A glutamate flanked by glycines sits in a loop of the target, a HIT domain-containing protein from Burkholderiales. The binder, an antibody Fv, meets this loop, the adjoining strands and a second loop nearby. All structures and binding changes are computational predictions, with no measurement to confirm them.

Target sequence: MHMHIVPRYYVQSTEDHEFLRADGEGGVDYAPLIVNASPFTSPEAAADAVQDHCGGQGVVFRCYELEGS

Starting heavy and light chains: VH: QVQLVQSGAEVKKPGASVKVSCKASGYTFTDSKIHWVRQAPGQGLEWMGRINPKNGETKYAPRLQDRVTMTRDTSTSTVYMELSSLRSEDTAVYYCARNDLGTIMAYWGQGTTVTVSS VL: DVVMTQSPLSLPVTLGQPASISCKSSQSVVGDFDITVLHWFQQRPGQSPRRLIYKVSNRHSGVPDRFSGSGSGTDFTLKISRVEAEDVGVYYCMQGVHHPLTFGQGTRLEIK

In silico complex, binder last:
């Protein structure tokens, strides 16, 4: 069994406190809880999402998660 | 259980409008976008647009954007699709379909037949 | 618009034999979060479409494991390992990234 700890990046709007998630259309929707949020795999993509989807009013959380579970 | 129940069949004349309803149950109505897809007789599927019931935001197929309007009523958990200036080529079965947890068109309504004839 | 090209358009199959349907997109269908938004739908005669496979290879709840999806880039495949009578219908691939959202032309699966 090969488990790897990998970084994942989540974005939360500071205006309404919701998290970004996949919308099913290749874009972004919002969820009130981080457990329902979608991860970005790079910090650059997460930072771009703050600008693109939060108007610069968001924070990025780096979480470490097991891959392969 | 999740259900999308659509309004009944419609027969319209060219130039008229039709408004089809899609009543949702079994989930939190504002959590999922709802799409409209139509299928002309013997033809494939054509995406018409979608609405986000949380805020009413819409996106329409460019071919239809001048004639289609999608709305919702959160008090009745119902979305509506209105198509104006009907033509014979608008004869089709119209489906609503909702997303689930960031995945598209997970559940479909039963379809509403709209027939446009002179 | 992104063109989704299915082949074959007509697929007669003997019961118990495998079936394979190809879907090619005219451009990448990868969206935010590095998700490939390529889905498969089944429409049985006289019924509404239902989702079979989402995000290339994930089976929708209640879909038998004889259905599988695969692919990468712009080339995708739906496979049925052993066709059953209930599998008769039309199969559509769809891309969910670029607006307008677009479906393939459909593949009619019939038992011969």
């Amino acid at each position: 069994m090969h488990m790897h700890i990998v970084p994942r990046y989540y974005v939360q709007s500071t205006e309404d406190h919701e998290f970004l998630r996949a919308d099913g259309e290749g874009g972004v929707d919002y969820a009130p809880l981080i457990v329902n949020a979608s991860p970005f795999t790079s910090p650059e993509a997460a930072a771009d999402a703050v600008q693109d989807h939060c108007g610069g009013q968001g924070v990025v959380f780096r979480c470490y998660e097991l891959e392969g579970s | 259980q999740v259900q999308l129940v659509q309004s009944g069949a419609e027969v319209k004349k060219p130039g008229a409008s039709v408004k089809v309803s899609c009543k949702a149950s079994g989930y939190t109505f504002t959590d999922s976008k709802i799409h409209w897809v139509r299928q002309a007789p013997g033809q494939g599927l054509e995406w018409m647009g979608r609405i986000n019931p949380k805020n009413g935001e819409t996106k329409y197929a460019p071919r239809l954007q001048d004639r289609v309007t999608m709305t919702r009523d959160t008090s009745t958990s119902t979305v509506y699709m209105e198509l104006s200036s009907l033509r014979s080529e608008d004869t089709a079965v119209y489906y609503c379909a909702r997303n689930d947890l960031g995945t598209i068109m997970a559940y479909w309504g039963q379809g509403t037949t709209v027939t446009v004839s002179s | 618009d992104v063109v989704m090209t299915q082949s074959p358009l007509s697929l007669p199959v003997t019961l118990g034999q495998p079936a394979s349907i190809s879907c090619k997109s005219s451009q990448s269908v990868v969206g935010d979060f590095d998700i490939t938004v390529l889905h498969w739908f089944q429409q049985r005669p006289g019924q509404s479409p239902r989702r079979l496979i989402y995000k290339v290879s994930n089976r929708h709840s209640g879909v038998p494991d004889r259905f599988s999806g695969s692919g990468s880039g712009t080339d995708f495949t739906l496979k049925i390992s052993r066709v059953e009578a209930e599998d008769v219908g039309v199969y559509y691939c769809m891309q969910g990234v670029h607006h307008p959202l677009t479906f393939g032309q459909g593949t009619r699966l019939e038992i011969k």

Numbering is sequential along each chain, not by an antibody scheme. The starting design is the first lead.

## Variant 1: light D34L

Light Asp34, in CDR-L1, has no steady target contact. D34L is predicted to weaken binding. The variant cannot be placed reliably on the target, and contacts do not explain the loss.

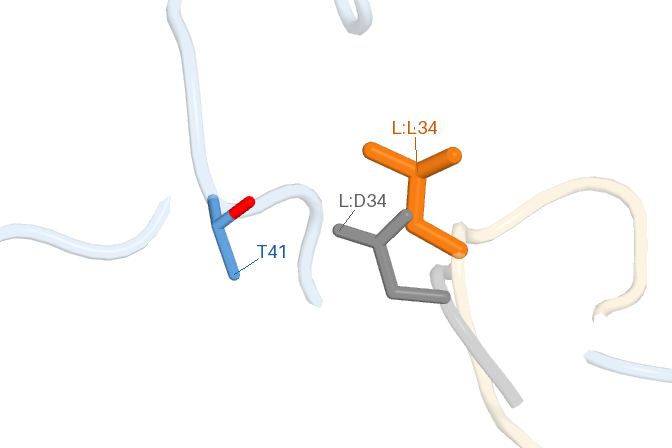
Light D34L near target Thr41, with the old side chain gray, the new one orange and target residues blue. The close-ups each come from a single predicted structure, whose polar contacts are dashed; a bond that most other predictions lack is treated as absent in the text.

## Variant 2: heavy I104Q

Heavy Ile104, in CDR-H3, rests against target Gly24. The I104Q variant's predicted affinity is lower than the current lead's. Its pose is uncertain, but a polar amide may cover the glycine less well than a branched hydrocarbon.

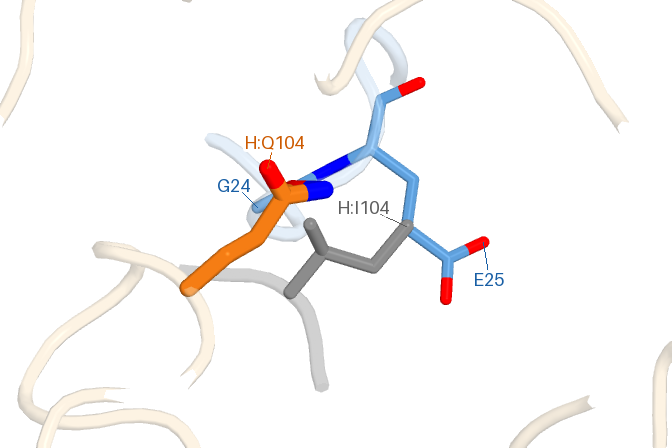
Heavy I104Q with target Gly24 and Glu25.

## Variant 3: light F33I

Light Phe33, in CDR-L1, contacts target Leu20, Arg21, Ala22 and Val28 in the strands, and Ser38, Pro39 and Phe40 in the second loop. Following F33I, modelled binding is reduced. No dependable pose emerges, though isoleucine plausibly spans less of this broad patch than a flat ring.

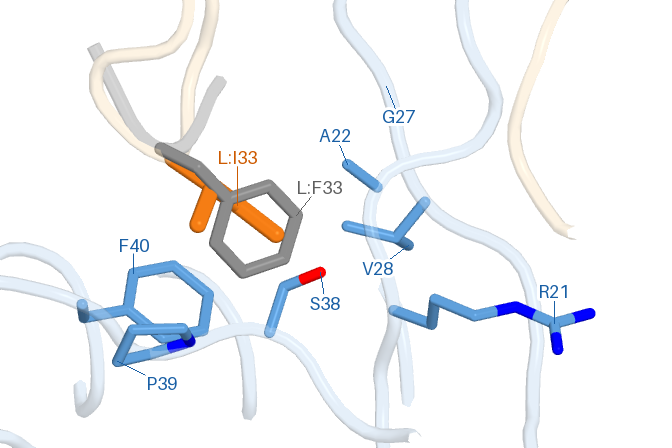
Light F33I with target Arg21, Ala22, Val28 and Ser38 to Phe40.

## Variant 4: light D34G

D34G removes the side chain of light Asp34, which lacks a consistent target partner. The binder is expected to hold the target more loosely than the current lead does. Its placement is unresolved. Since leucine also fares worse, aspartate may support the shape of CDR-L1.

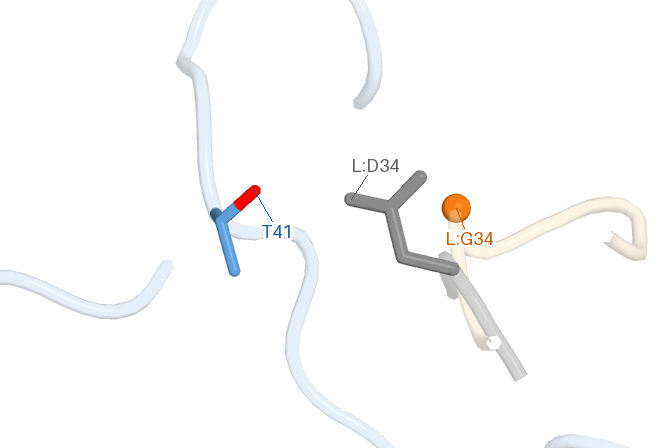
Light D34G near target Thr41.

## Variant 5: light G31R

Light Gly31, in CDR-L1, only grazes target Gly26. Relative to the current lead, G31R lowers computed affinity. There is no trustworthy pose, but arginine may crowd CDR-L1 or disfavor a backbone shape open to glycine.

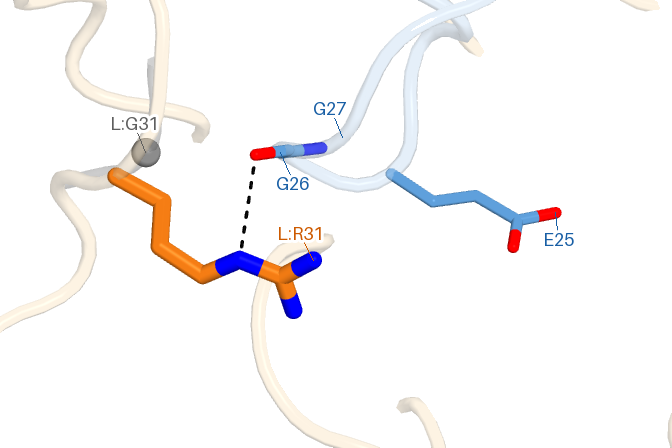
Light G31R with target Glu25, Gly26 and Gly27.

## Variant 6: heavy G102D

Heavy Gly102, in CDR-H3, shares a backbone hydrogen bond with target Gly24. G102D strengthens predicted binding, and this variant becomes the current lead.

Heavy Asp102 lies against target Ala22 instead. Heavy Lys33 loses its salt bridge to target Asp23, while heavy His35 and Arg50 stop packing against target Glu25. The added contact, or a stiffer CDR-H3, may outweigh these losses.

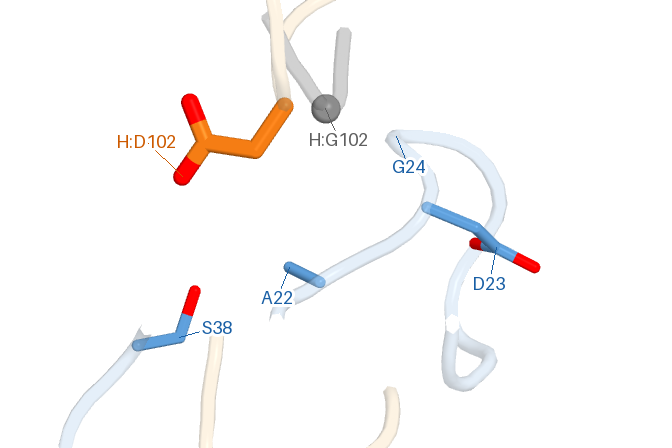
Heavy G102D with target Ala22, Asp23, Gly24 and Ser38.

## Variant 7: light G96R

Light Gly96, in CDR-L3, brushes target Gly24, Glu25 and Gly26. The G96R variant's computed affinity is far lower than the current lead's. The complex is not confidently modelled, but a long side chain probably intrudes where the target loop sits.

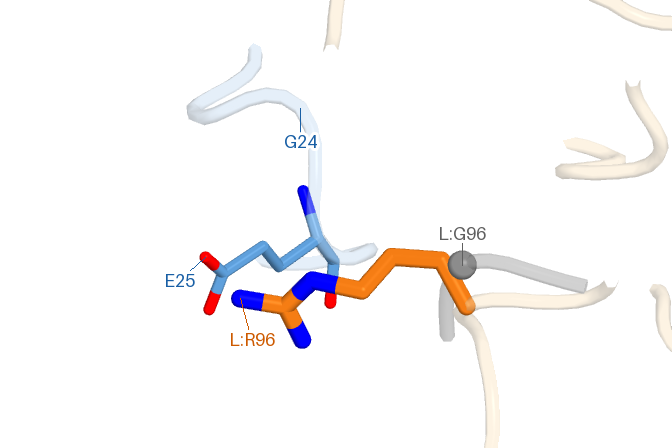
Light G96R laid onto the earlier design's pose, with target Gly24 and Glu25.

## Variant 8: heavy R50K

Heavy Arg50, in CDR-H2, forms a salt bridge with target Glu25. Following R50K, predicted binding is reduced.

Lysine keeps the bridge and packs against the glutamate, which also gains a hydrogen bond from heavy His35 and contact with light Val37. However, three contacts disappear: heavy Asp102 against target Ala22, heavy Ile104 against target Gly24, and the hydrogen bond from light His99 to target Glu25. The shorter cation may reseat the target loop less favorably.

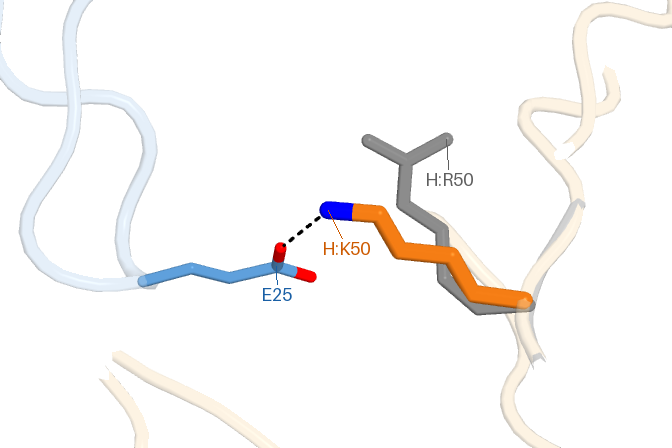
Heavy R50K with target Glu25, the old binder laid onto the new pose.

## Variant 9: light D32A

Light Asp32, in CDR-L1, shares a backbone hydrogen bond with target Gly26 and touches target Gly27 and Val28. After D32A, the binder is predicted to grip more tightly than the current lead, and the mutation is carried forward with heavy G102D.

Alanine retains the hydrogen bond and the Gly27 contact but not the one with Val28, while light His99 gains packing against target Glu25. Removing a carboxylate near an acidic loop may ease repulsion or the cost of shedding water.

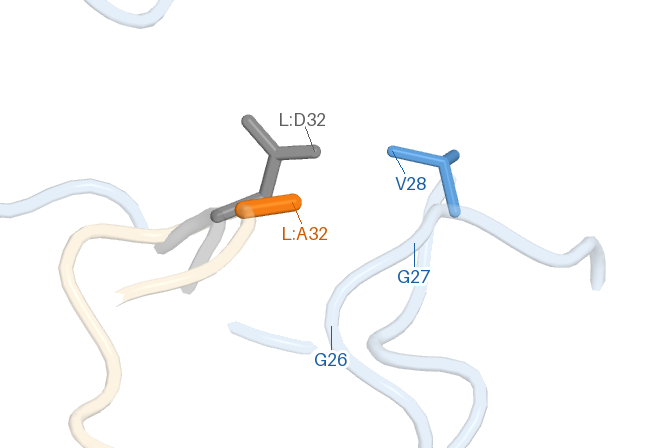
Light D32A with target Gly26, Gly27 and Val28.

## Variant 10: light G96R

In the updated lead, light Gly96 still skims target Gly24 to Gly26. Against this baseline, G96R sharply lowers predicted affinity.

Arginine packs against target Glu25 and forms a salt bridge with it. Heavy His35 and Asn99 gain hydrogen bonds to that glutamate, and heavy Thr103 gains one to the target Gly24 backbone. Yet the three contacts lost with heavy R50K vanish again, suggesting that extra polar bonds do not compensate for a displaced loop.

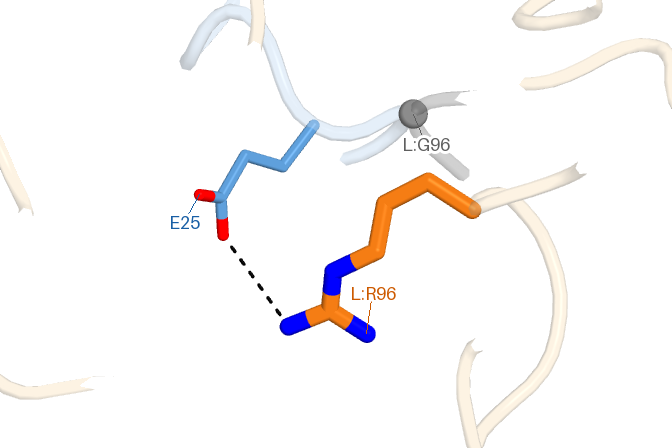
Light G96R with target Glu25.

## Variant 11: light G96N

Asparagine is a smaller, neutral replacement for light Gly96 at its glancing contact with target Gly24 to Gly26. G96N greatly weakens modelled binding.

It hydrogen-bonds to the target Gly24 backbone and presses against target Glu25, which gains a salt bridge from heavy Lys33. The same three contacts are lost, so the likely problem is bulk rather than charge.

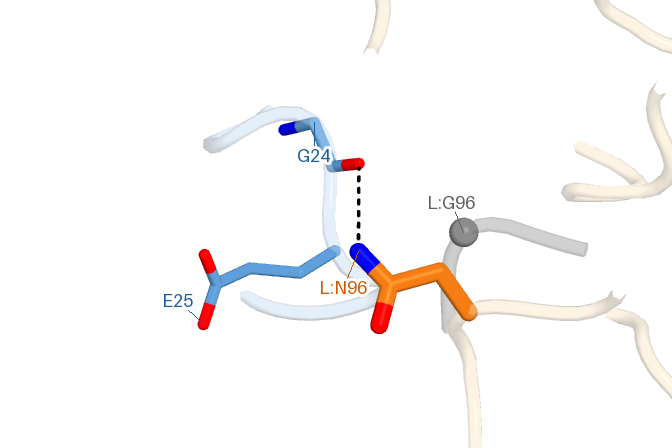
Light G96N with target Gly24 and Glu25.

## Variant 12: heavy L101H

Heavy Leu101, in CDR-H3, makes marginal contact with target Arg21. The L101H variant's predicted affinity is about the same as the current lead's, and leucine stays. Histidine only just reaches target Asn36, suggesting that neither side chain contributes much.

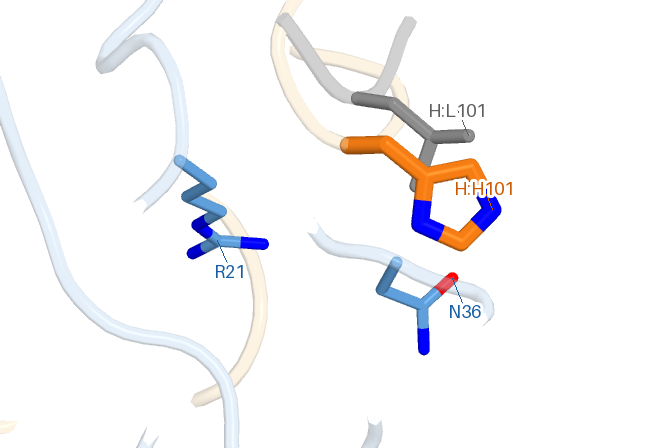
Heavy L101H with target Arg21 and Asn36.

## Variant 13: light F33L

In the current lead, light Phe33 lies against target Leu20, Arg21, Ala22, Ser38 and Phe40. Following F33L, computed binding is reduced. Leucine reaches only target Ala22, Val28 and Phe40, and heavy Asp102 loses contact with target Ala22. Hydrophobicity alone appears insufficient.

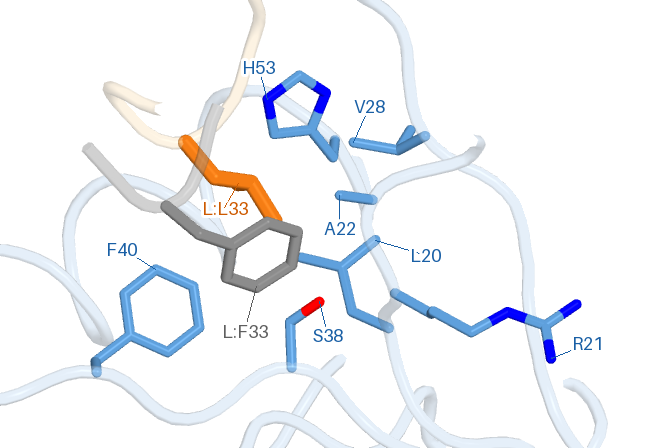
Light F33L with target Leu20 to Ala22, Val28, Ser38 and Phe40.

## Variant 14: light G31N

Light Gly31 lightly touches target Gly26. After G31N, the binder is expected to hold on far more loosely than the current lead.

Asparagine grazes target Ala22 and Gly26. Light Ala32 loses both its target contacts, the backbone bond to target Gly26 passes to light Gly96, and heavy Asp102 leaves target Ala22. Together with G31R, this suggests that CDR-L1 needs glycine here to align its backbone.

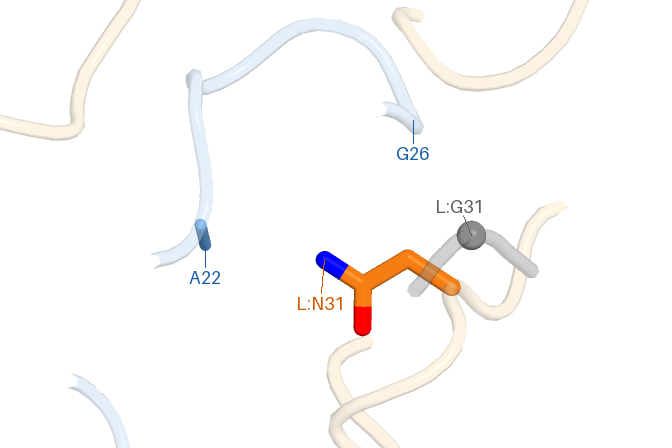
Light G31N with target Ala22 and Gly26.

## Variant 15: light F33M

Methionine replaces light Phe33, whose ring spans target Leu20 to Ala22, Ser38 and Phe40. Relative to the current lead, F33M greatly lowers predicted affinity. Methionine touches all these residues plus target Val28, so contacts alone do not explain the drop. A flexible chain may pack less snugly than a rigid ring.

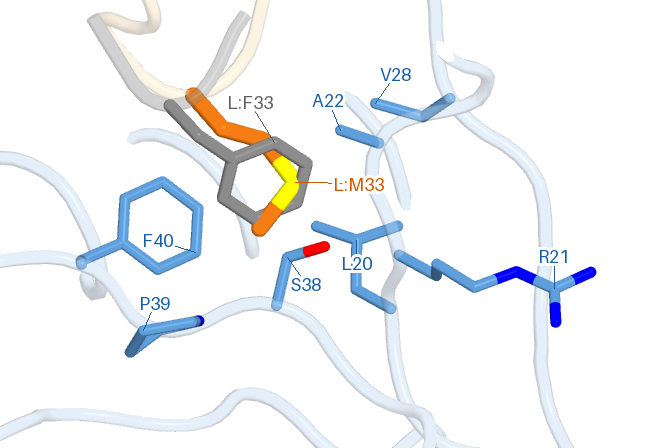
Light F33M with target Leu20 to Ala22, Val28 and Ser38 to Phe40.

## Variant 16: light F33H

Histidine replaces light Phe33 on the same patch of strand and loop. F33H greatly weakens computed binding.

It keeps the ring's partners and adds a hydrogen bond to the target Ser38 backbone. Heavy His35 gains packing against target Glu25, while heavy Asp102 loses target Ala22. Burying a smaller, polar ring probably costs more than the new bond returns.

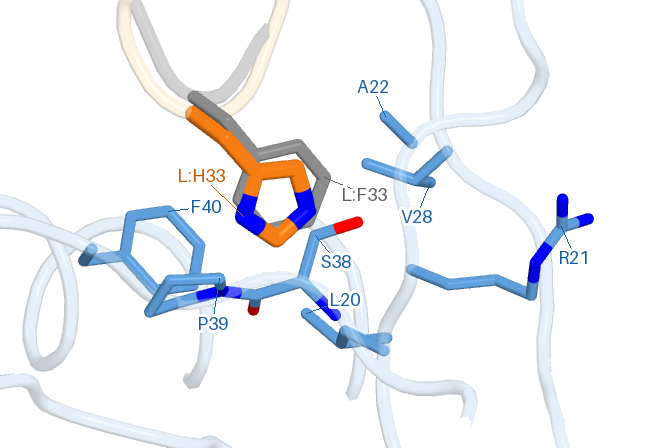
Light F33H with target Leu20 to Ala22, Val28 and Ser38 to Phe40.

## Variant 17: light V97A

Light Val97, in CDR-L3, sits against target Gly26. The V97A variant's predicted affinity is higher than the current lead's, and the mutation is kept. Alanine only brushes target Glu25 and Gly26. No added bond explains the gain, but a smaller side chain may let the target loop settle more comfortably.

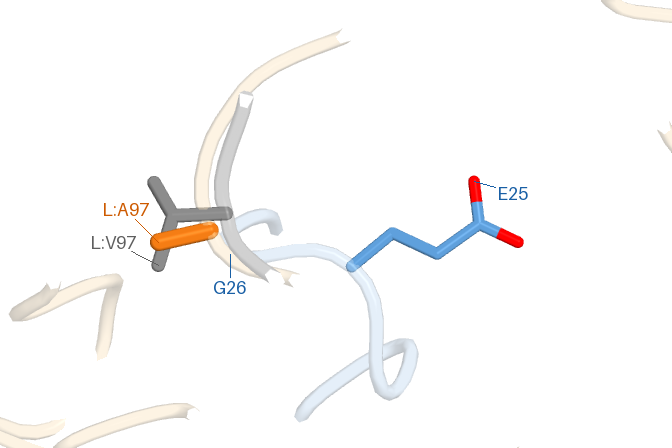
Light V97A with target Glu25 and Gly26.

## The design and its site

The best design overall combines heavy G102D, light D32A and light V97A. It is predicted to bind far better than the start, with a confidently modelled interface.

Final sequences: VH: QVQLVQSGAEVKKPGASVKVSCKASGYTFTDSKIHWVRQAPGQGLEWMGRINPKNGETKYAPRLQDRVTMTRDTSTSTVYMELSSLRSEDTAVYYCARNDLDTIMAYWGQGTTVTVSS VL: DVVMTQSPLSLPVTLGQPASISCKSSQSVVGAFDITVLHWFQQRPGQSPRRLIYKVSNRHSGVPDRFSGSGSGTDFTLKISRVEAEDVGVYYCMQGAHHPLTFGQGTRLEIK

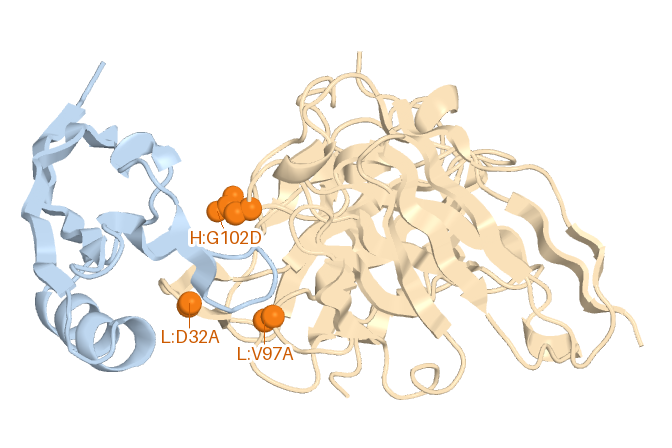
The whole final complex, with the target pale blue, the binder pale orange and side chains that differ from the start as orange spheres.

The predictions favor phenylalanine at light 33, covering target Leu20 to Ala22 and Ser38 to Phe40. They favor arginine at heavy 50 for the salt bridge to target Glu25, with light His99 adding a hydrogen bond. Hydrophobic heavy Ile104 covers target Gly24, while heavy Asp102 touches target Ala22 and, in the final model, also makes the backbone bond to Gly24.

Around the target's glycine-rich loop, the preferred light-chain residues are small: glycine at 31 and 96, and alanine at 32 and 97, with the backbone of light Ala32 bonded to target Gly26. The predictions argue against adding bulk there, replacing light Asp34 with leucine or glycine, exchanging the phenyl ring for an aliphatic or polar side chain, or gaining polar bonds at the expense of the loop's close fit.